A nanobody against Vespula profilin

The nanobody covers a face of Vespula profilin made of strands, flanking helices and short loops, where hydrophobic side chains lie among polar and charged ones.

Target sequence: MAMLVGQQPLSAVFKIVTLWVSKEELAKLVQGFAEQDILTSSGVTLAGNRYIYLSGTDRVIRAKLGKVGVHCMKTTQAVVVSLYEDPIQPQQAASVVEKLGDYLVSCGY

Starting nanobody: EVQLVESGGGLVQAGGSLRLSCVASGIRIRNRALAWYRQPPGNERDWVATIGRRMTDYADSVKGRFTVSRDNAKNTLYLQMNSLEPEDTATYYCWDDDAYIWGQGTLVTVSS

Residues are numbered sequentially along each chain, without an antibody numbering scheme. Every structure here, like every gain or loss, is computed rather than measured. Each candidate makes changes to the nanobody that is the running best and is compared with it.

1. Q: Tyr100 in CDR3 hydrogen-bonds to target Arg62 and rests against Arg62, Pro90 and Gln91. What does Tyr100→Thr do? A: Predicted binding is improved, and Thr100 joins the running best. It keeps the Pro90 and Gln91 contacts but leaves Arg62. Binder Asp97 now reaches Pro90, and binder Arg45 gains a backbone hydrogen bond to target Lys67, while other hydrogen bonds disappear. The smaller residue may let CDR3 settle differently.

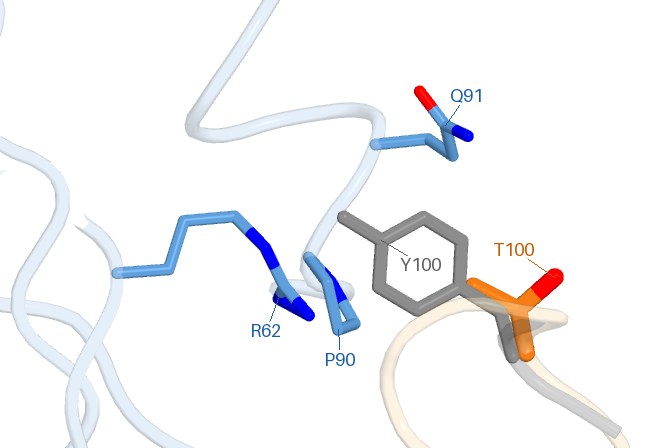
Tyr100→Thr beside target Arg62, Pro90 and Gln91, with the old side chain gray, the new one orange and target residues blue. Here and below, any dashes link polar atoms that lie close in one sampled model; the text counts only contacts that most of the models share.

2. Q: Arg54 in CDR2 lies against target Thr40 and Ser41, on a helix. How does Arg54→Ile fare? A: It comes out far behind in the prediction. Isoleucine touches only Ser41, though binder Thr100 gains a hydrogen bond to target Gln91. A branched hydrophobic side chain may suit this polar patch poorly.

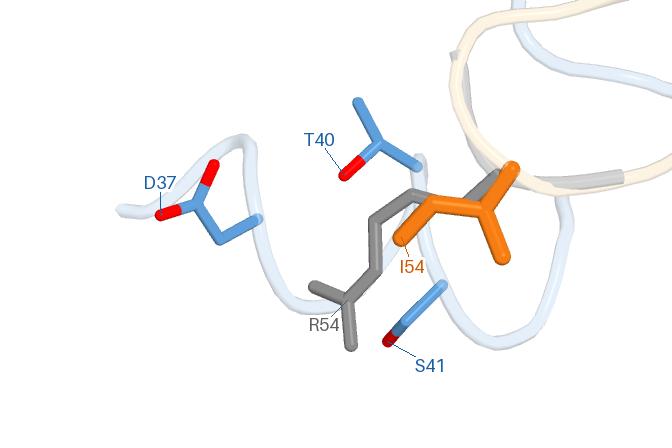
Arg54→Ile beside target Asp37, Thr40 and Ser41.

3. Q: In CDR2, Gly52 grazes target Ile52 and Asp57 leans on it, while Thr100 meets target Pro90 and Gln91. What follows from Gly52→Met, Asp57→Ile and Thr100→Leu? A: The predicted effect is strongly negative. No reliable binding arrangement emerges, so new contacts are unknown. Methionine may need room that glycine did not, but any of the three could be responsible.

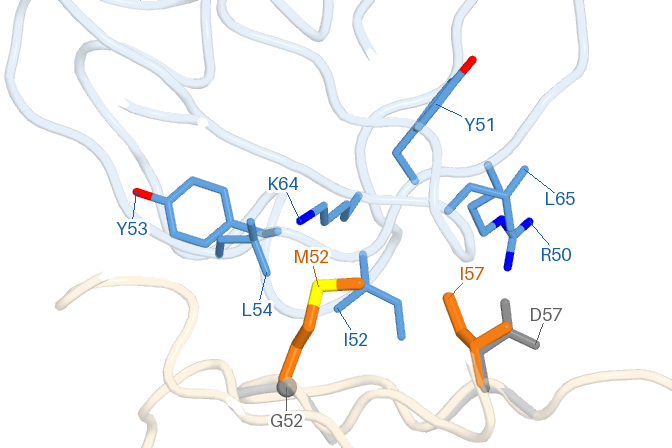
Asp57→Ile and Gly52→Met overlaid on the earlier pose, near target Tyr51, Ile52 and Tyr53.

4. Q: Thr50 in CDR2 contacts target Ile52, Arg54 contacts target Thr40 and Ser41, and Asp98 in CDR3 bonds to target Ser55 and Arg62. What about Thr50→Glu, Arg54→Leu and Asp98→Ser? A: The candidate is far inferior by the score, and its placement is uncertain. A charge against hydrophobic Ile52 could be costly, as could leucine on the polar helix, but the effects cannot be separated.

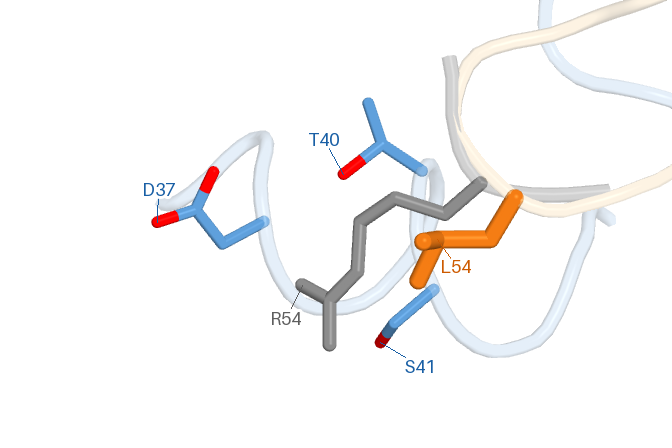
Arg54→Leu beside target Asp37, Thr40 and Ser41.

5. Q: Ala33 in CDR1 touches target Leu54, Trp95 in CDR3 touches target Pro90, and Thr100 touches Pro90 and Gln91. How do Ala33→Tyr, Trp95→Tyr and Thr100→Ile perform? A: Predicted binding is sharply reduced, with no dependable model of the complex. A ring at position 33 may crowd the target strand, although the other changes could also matter.

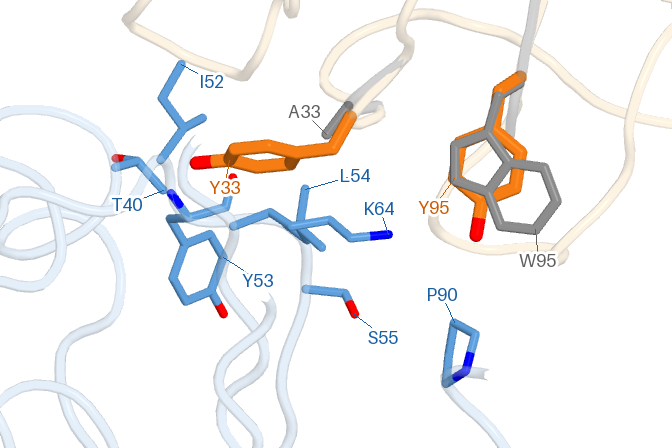
Ala33→Tyr and Trp95→Tyr overlaid on the earlier pose, near target Leu54, Lys64 and Pro90.

6. Q: Arg54 sits on target Thr40 and Ser41. Asp97 contacts target Leu54 and Pro90 and forms salt bridges with target Arg62 and Lys64, while Asp98 bonds to Ser55 and Arg62. What comes of Arg54→Gly, Asp97→Phe and Asp98→Asn? A: The predicted effect is positive, and all three carry forward. Gly54 makes no lasting contact, Phe97 lies against Leu54, Lys64 and Pro90, and Asn98 hydrogen-bonds to Arg62, with a backbone bond to target Gln91. Binder Tyr37 also reaches target Asp86. Nonpolar packing may offset the lost salt bridges, but no single change can claim the gain.

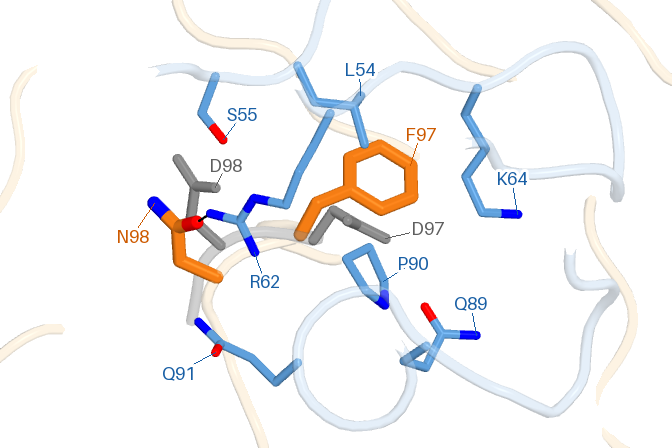
Asp97→Phe and Asp98→Asn among target Leu54, Arg62, Lys64, Pro90 and Gln91.

7. Q: Gly52 skims target Ile52, Asp57 hydrogen-bonds to the backbone of target Gly66, and Thr100 touches target Gln91. Where do Gly52→Arg, Asp57→Tyr and Thr100→Lys lead? A: The prediction puts this candidate far behind and cannot place it with confidence. All three side chains grow, so crowding is plausible, as is losing the Gly66 bond.

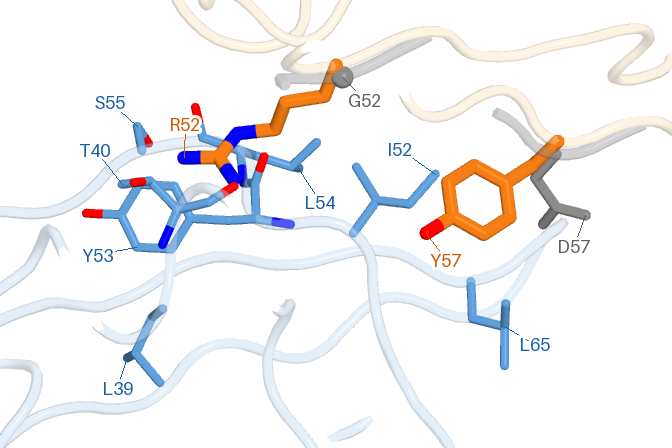
Asp57→Tyr and Gly52→Arg overlaid on the earlier pose, near target Ile52, Tyr53 and Leu65.

8. Q: Ala33 rests on target Leu54, Gly54 has no steady partner, and Phe97 contacts target Leu54, Lys64 and Pro90. What happens with Ala33→Gly, Gly54→Lys and Phe97→Asp? A: This candidate is superior by the score and becomes the running best. Gly33 forms a backbone-to-backbone hydrogen bond with Leu54, and Lys54 touches target Ser41. Asp97 contacts Leu54 and Pro90, hydrogen-bonds to target Ser55 and forms a salt bridge with target Arg62. Binder Tyr37 gains a hydrogen bond to Lys64. Removing a methyl group may let the backbones meet, though this comparison does not isolate that change.

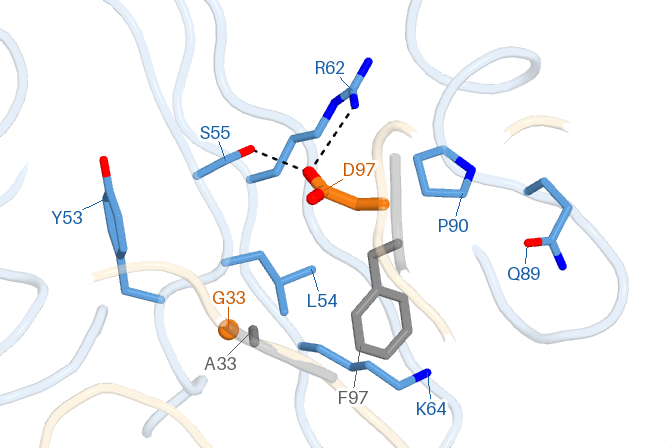
Phe97→Asp and Ala33→Gly among target Leu54, Ser55, Arg62, Lys64 and Pro90.

9. Q: Thr50 sits against target Ile52. What is the effect of Thr50→Tyr? A: Predicted binding is greatly reduced, and no convincing complex forms in the model. This lone change suggests that the space over Ile52 accommodates threonine but not a large ring.

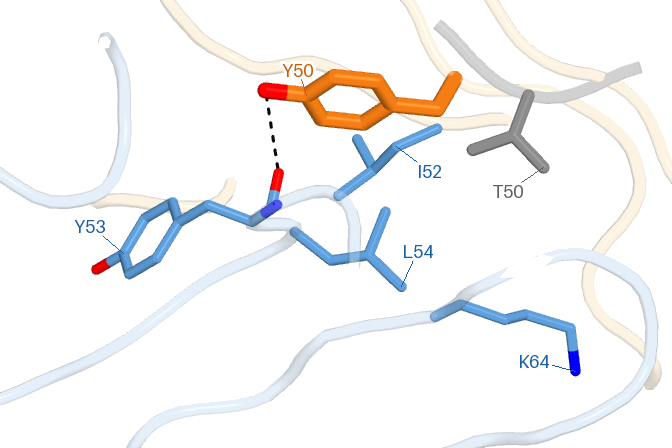
Thr50→Tyr beside target Ile52, Tyr53, Leu54 and Lys64.

10. Q: Gly33 bonds to the backbone of target Leu54, and Gly52 brushes target Ile52 and Tyr53. Arg53 in CDR2 forms a salt bridge with target Asp37 and a hydrogen bond with target Thr40. How do Gly33→Ser, Gly52→Ser and Arg53→Gly compare? A: They come out far behind in the prediction, without a trustworthy pose. Removing arginine's bonds to the helix could explain this, as could adding side chains close to the strand.

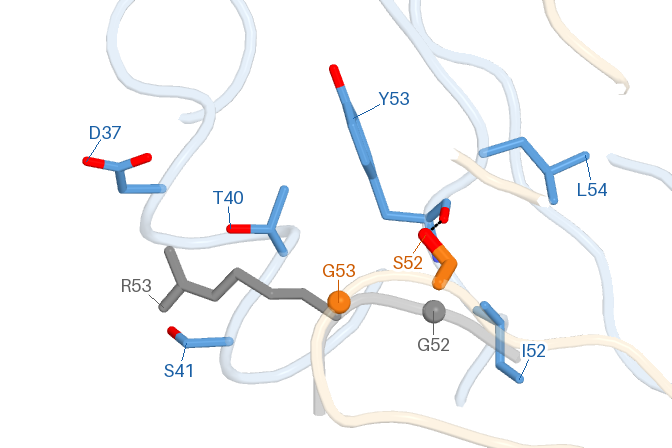
Arg53→Gly and Gly52→Ser near target Asp37, Thr40, Ile52 and Tyr53.

11. Q: Asn31 in CDR1 lightly touches target Gln36, Thr40, Tyr53 and Leu54. Gly33 bonds to Leu54, and Thr56 in CDR2 grazes target Ile52. What do Asn31→Leu, Gly33→Leu and Thr56→Ile bring? A: The predicted effect is heavily negative, and the binding position is unresolved. Leucine at position 33 may hold the backbones apart, though the other changes remain suspects.

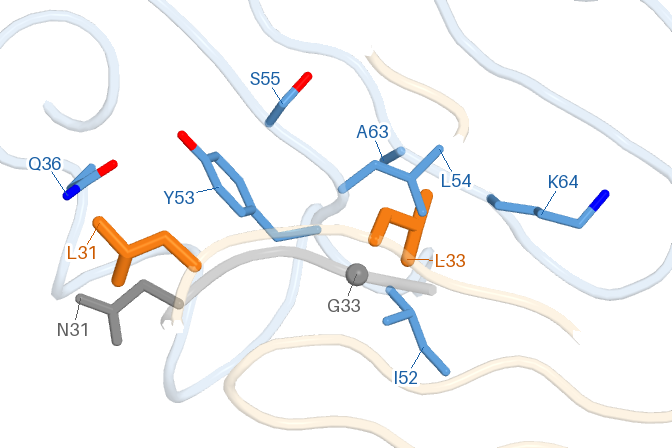
Gly33→Leu and Asn31→Leu overlaid on the earlier pose, near target Gln36, Tyr53 and Leu54.

12. Q: Arg32 in CDR1 only brushes target Tyr53, Leu54 and Ser55, while Gly52 and Thr56 skim target Ile52. What results from Arg32→Gln, Gly52→Asp and Thr56→Ile? A: By the score, the candidate is much inferior, with no credible docked structure. The faint original contacts explain little. Gly52 may be needed for tight fit or loop shape, but it is never changed alone.

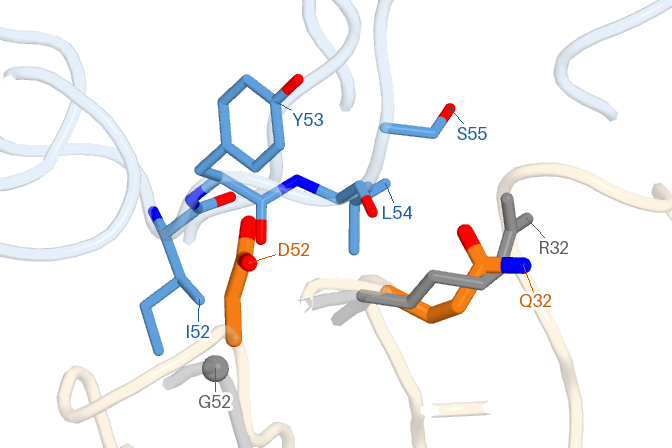
Gly52→Asp and Arg32→Gln overlaid on the earlier pose, along target Ile52, Tyr53, Leu54 and Ser55.

13. Q: Gly33 bonds to target Leu54, Asp97 bonds to target Ser55 and Arg62, and Thr100 just reaches target Gln91. How do Gly33→Tyr, Asp97→Leu and Thr100→Arg turn out? A: Predicted binding is steeply reduced, and the model finds no firm placement. Since Phe97 was tolerated earlier, bulk at position 33 seems a likelier cause than a nonpolar residue at 97, though neither is isolated.

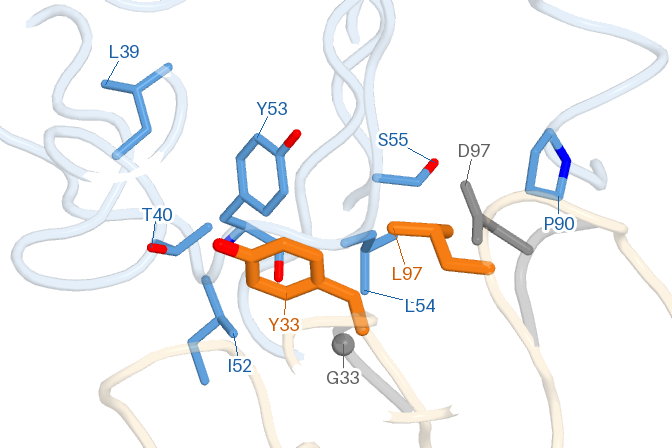
Asp97→Leu and Gly33→Tyr overlaid on the earlier pose, near target Tyr53, Leu54, Ser55 and Pro90.

14. Q: Gly33 shares a backbone hydrogen bond with target Leu54. What does Gly33→Ala do by itself? A: The predicted effect is strongly negative. Alanine touches Leu54, but the backbone bond is gone, and binder Tyr37 loses its hold on target Lys64. A new salt bridge from binder Asp97 to Lys64 does not compensate. One methyl group apparently prevents the closer fit, which supports a role for Gly33 in candidate 8's gain.

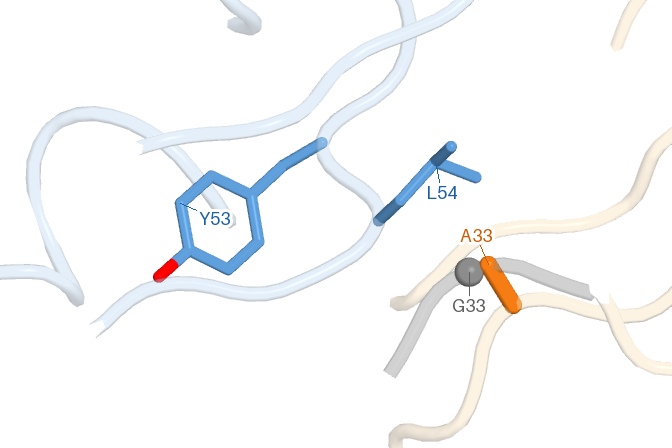
Gly33→Ala beside target Tyr53 and Leu54.

15. Q: Asp97 contacts target Leu54 and Pro90, hydrogen-bonds to target Ser55 and pairs with target Arg62. How does Asp97→Arg fare? A: It falls far behind in the prediction, with no reliable pose. A long, positive side chain probably meets repulsion from target Arg62 and Lys64, which neither aspartate nor phenylalanine would face.

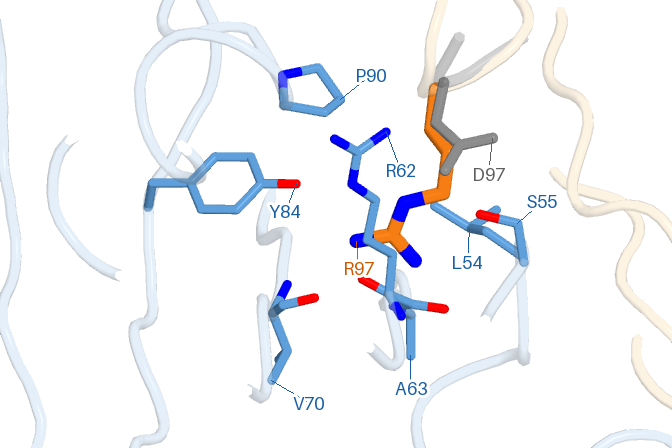
Asp97→Arg overlaid on the earlier pose, near target Leu54, Ser55, Arg62 and Pro90.

16. Q: Asp57 bonds to the backbone of target Gly66, Asp97 to target Ser55 and Arg62, and Asn98 to Arg62. What follows from Asp57→Asn, Asp97→Thr and Asn98→Ser? A: The candidate is far inferior by the score, and its contacts cannot be assigned with confidence. Thr97 may offer neither aspartate's charge nor phenylalanine's broad packing surface, but the three changes are confounded.

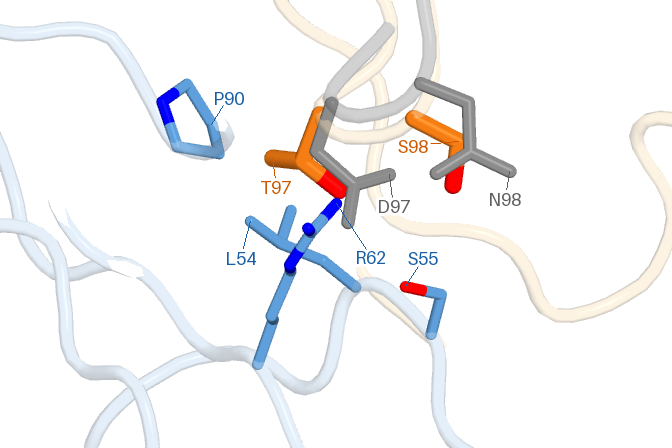
Asp97→Thr and Asn98→Ser near target Leu54, Ser55, Arg62 and Pro90.

The best design overall is candidate 8, carrying Ala33→Gly, Arg54→Lys, Asp98→Asn and Tyr100→Thr. Its predicted binding is greatly improved over the start, and its interface is modelled with confidence.

Final nanobody: EVQLVESGGGLVQAGGSLRLSCVASGIRIRNRGLAWYRQPPGNERDWVATIGRKMTDYADSVKGRFTVSRDNAKNTLYLQMNSLEPEDTATYYCWDDNATIWGQGTLVTVSS

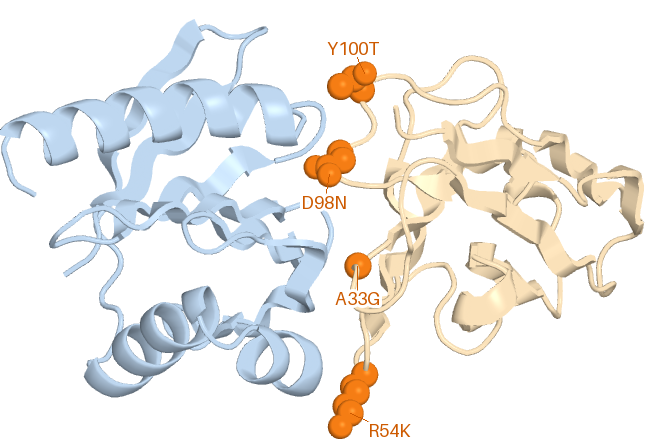
The whole final complex, with the target pale blue, the binder pale orange and side chains that differ from the start as orange spheres.

The predictions favor a close approach to the target strand bearing Ile52 and Leu54. Binder Gly33 allows a backbone hydrogen bond there, while compact Thr50 and nonpolar Met55 cover Ile52. In CDR3, they favor Asp97 and Asn98 facing target Arg62, aromatic Trp95 against target Leu54, Lys64 and Pro90, and threonine over tyrosine at position 100.

Around this center, the model pairs binder Arg53 with target Asp37 and Thr40, binder Asp57 with target Gly66, and framework Tyr37, Asp46 and Trp47 with target Lys64, Lys67 and Gly66, respectively. None of these binder residues is tested alone.

The predictions argue most directly against even alanine at binder position 33, tyrosine at 50, isoleucine at 54 and arginine at 97. Keeping Gly52 also looks prudent, although that evidence comes only from combined changes.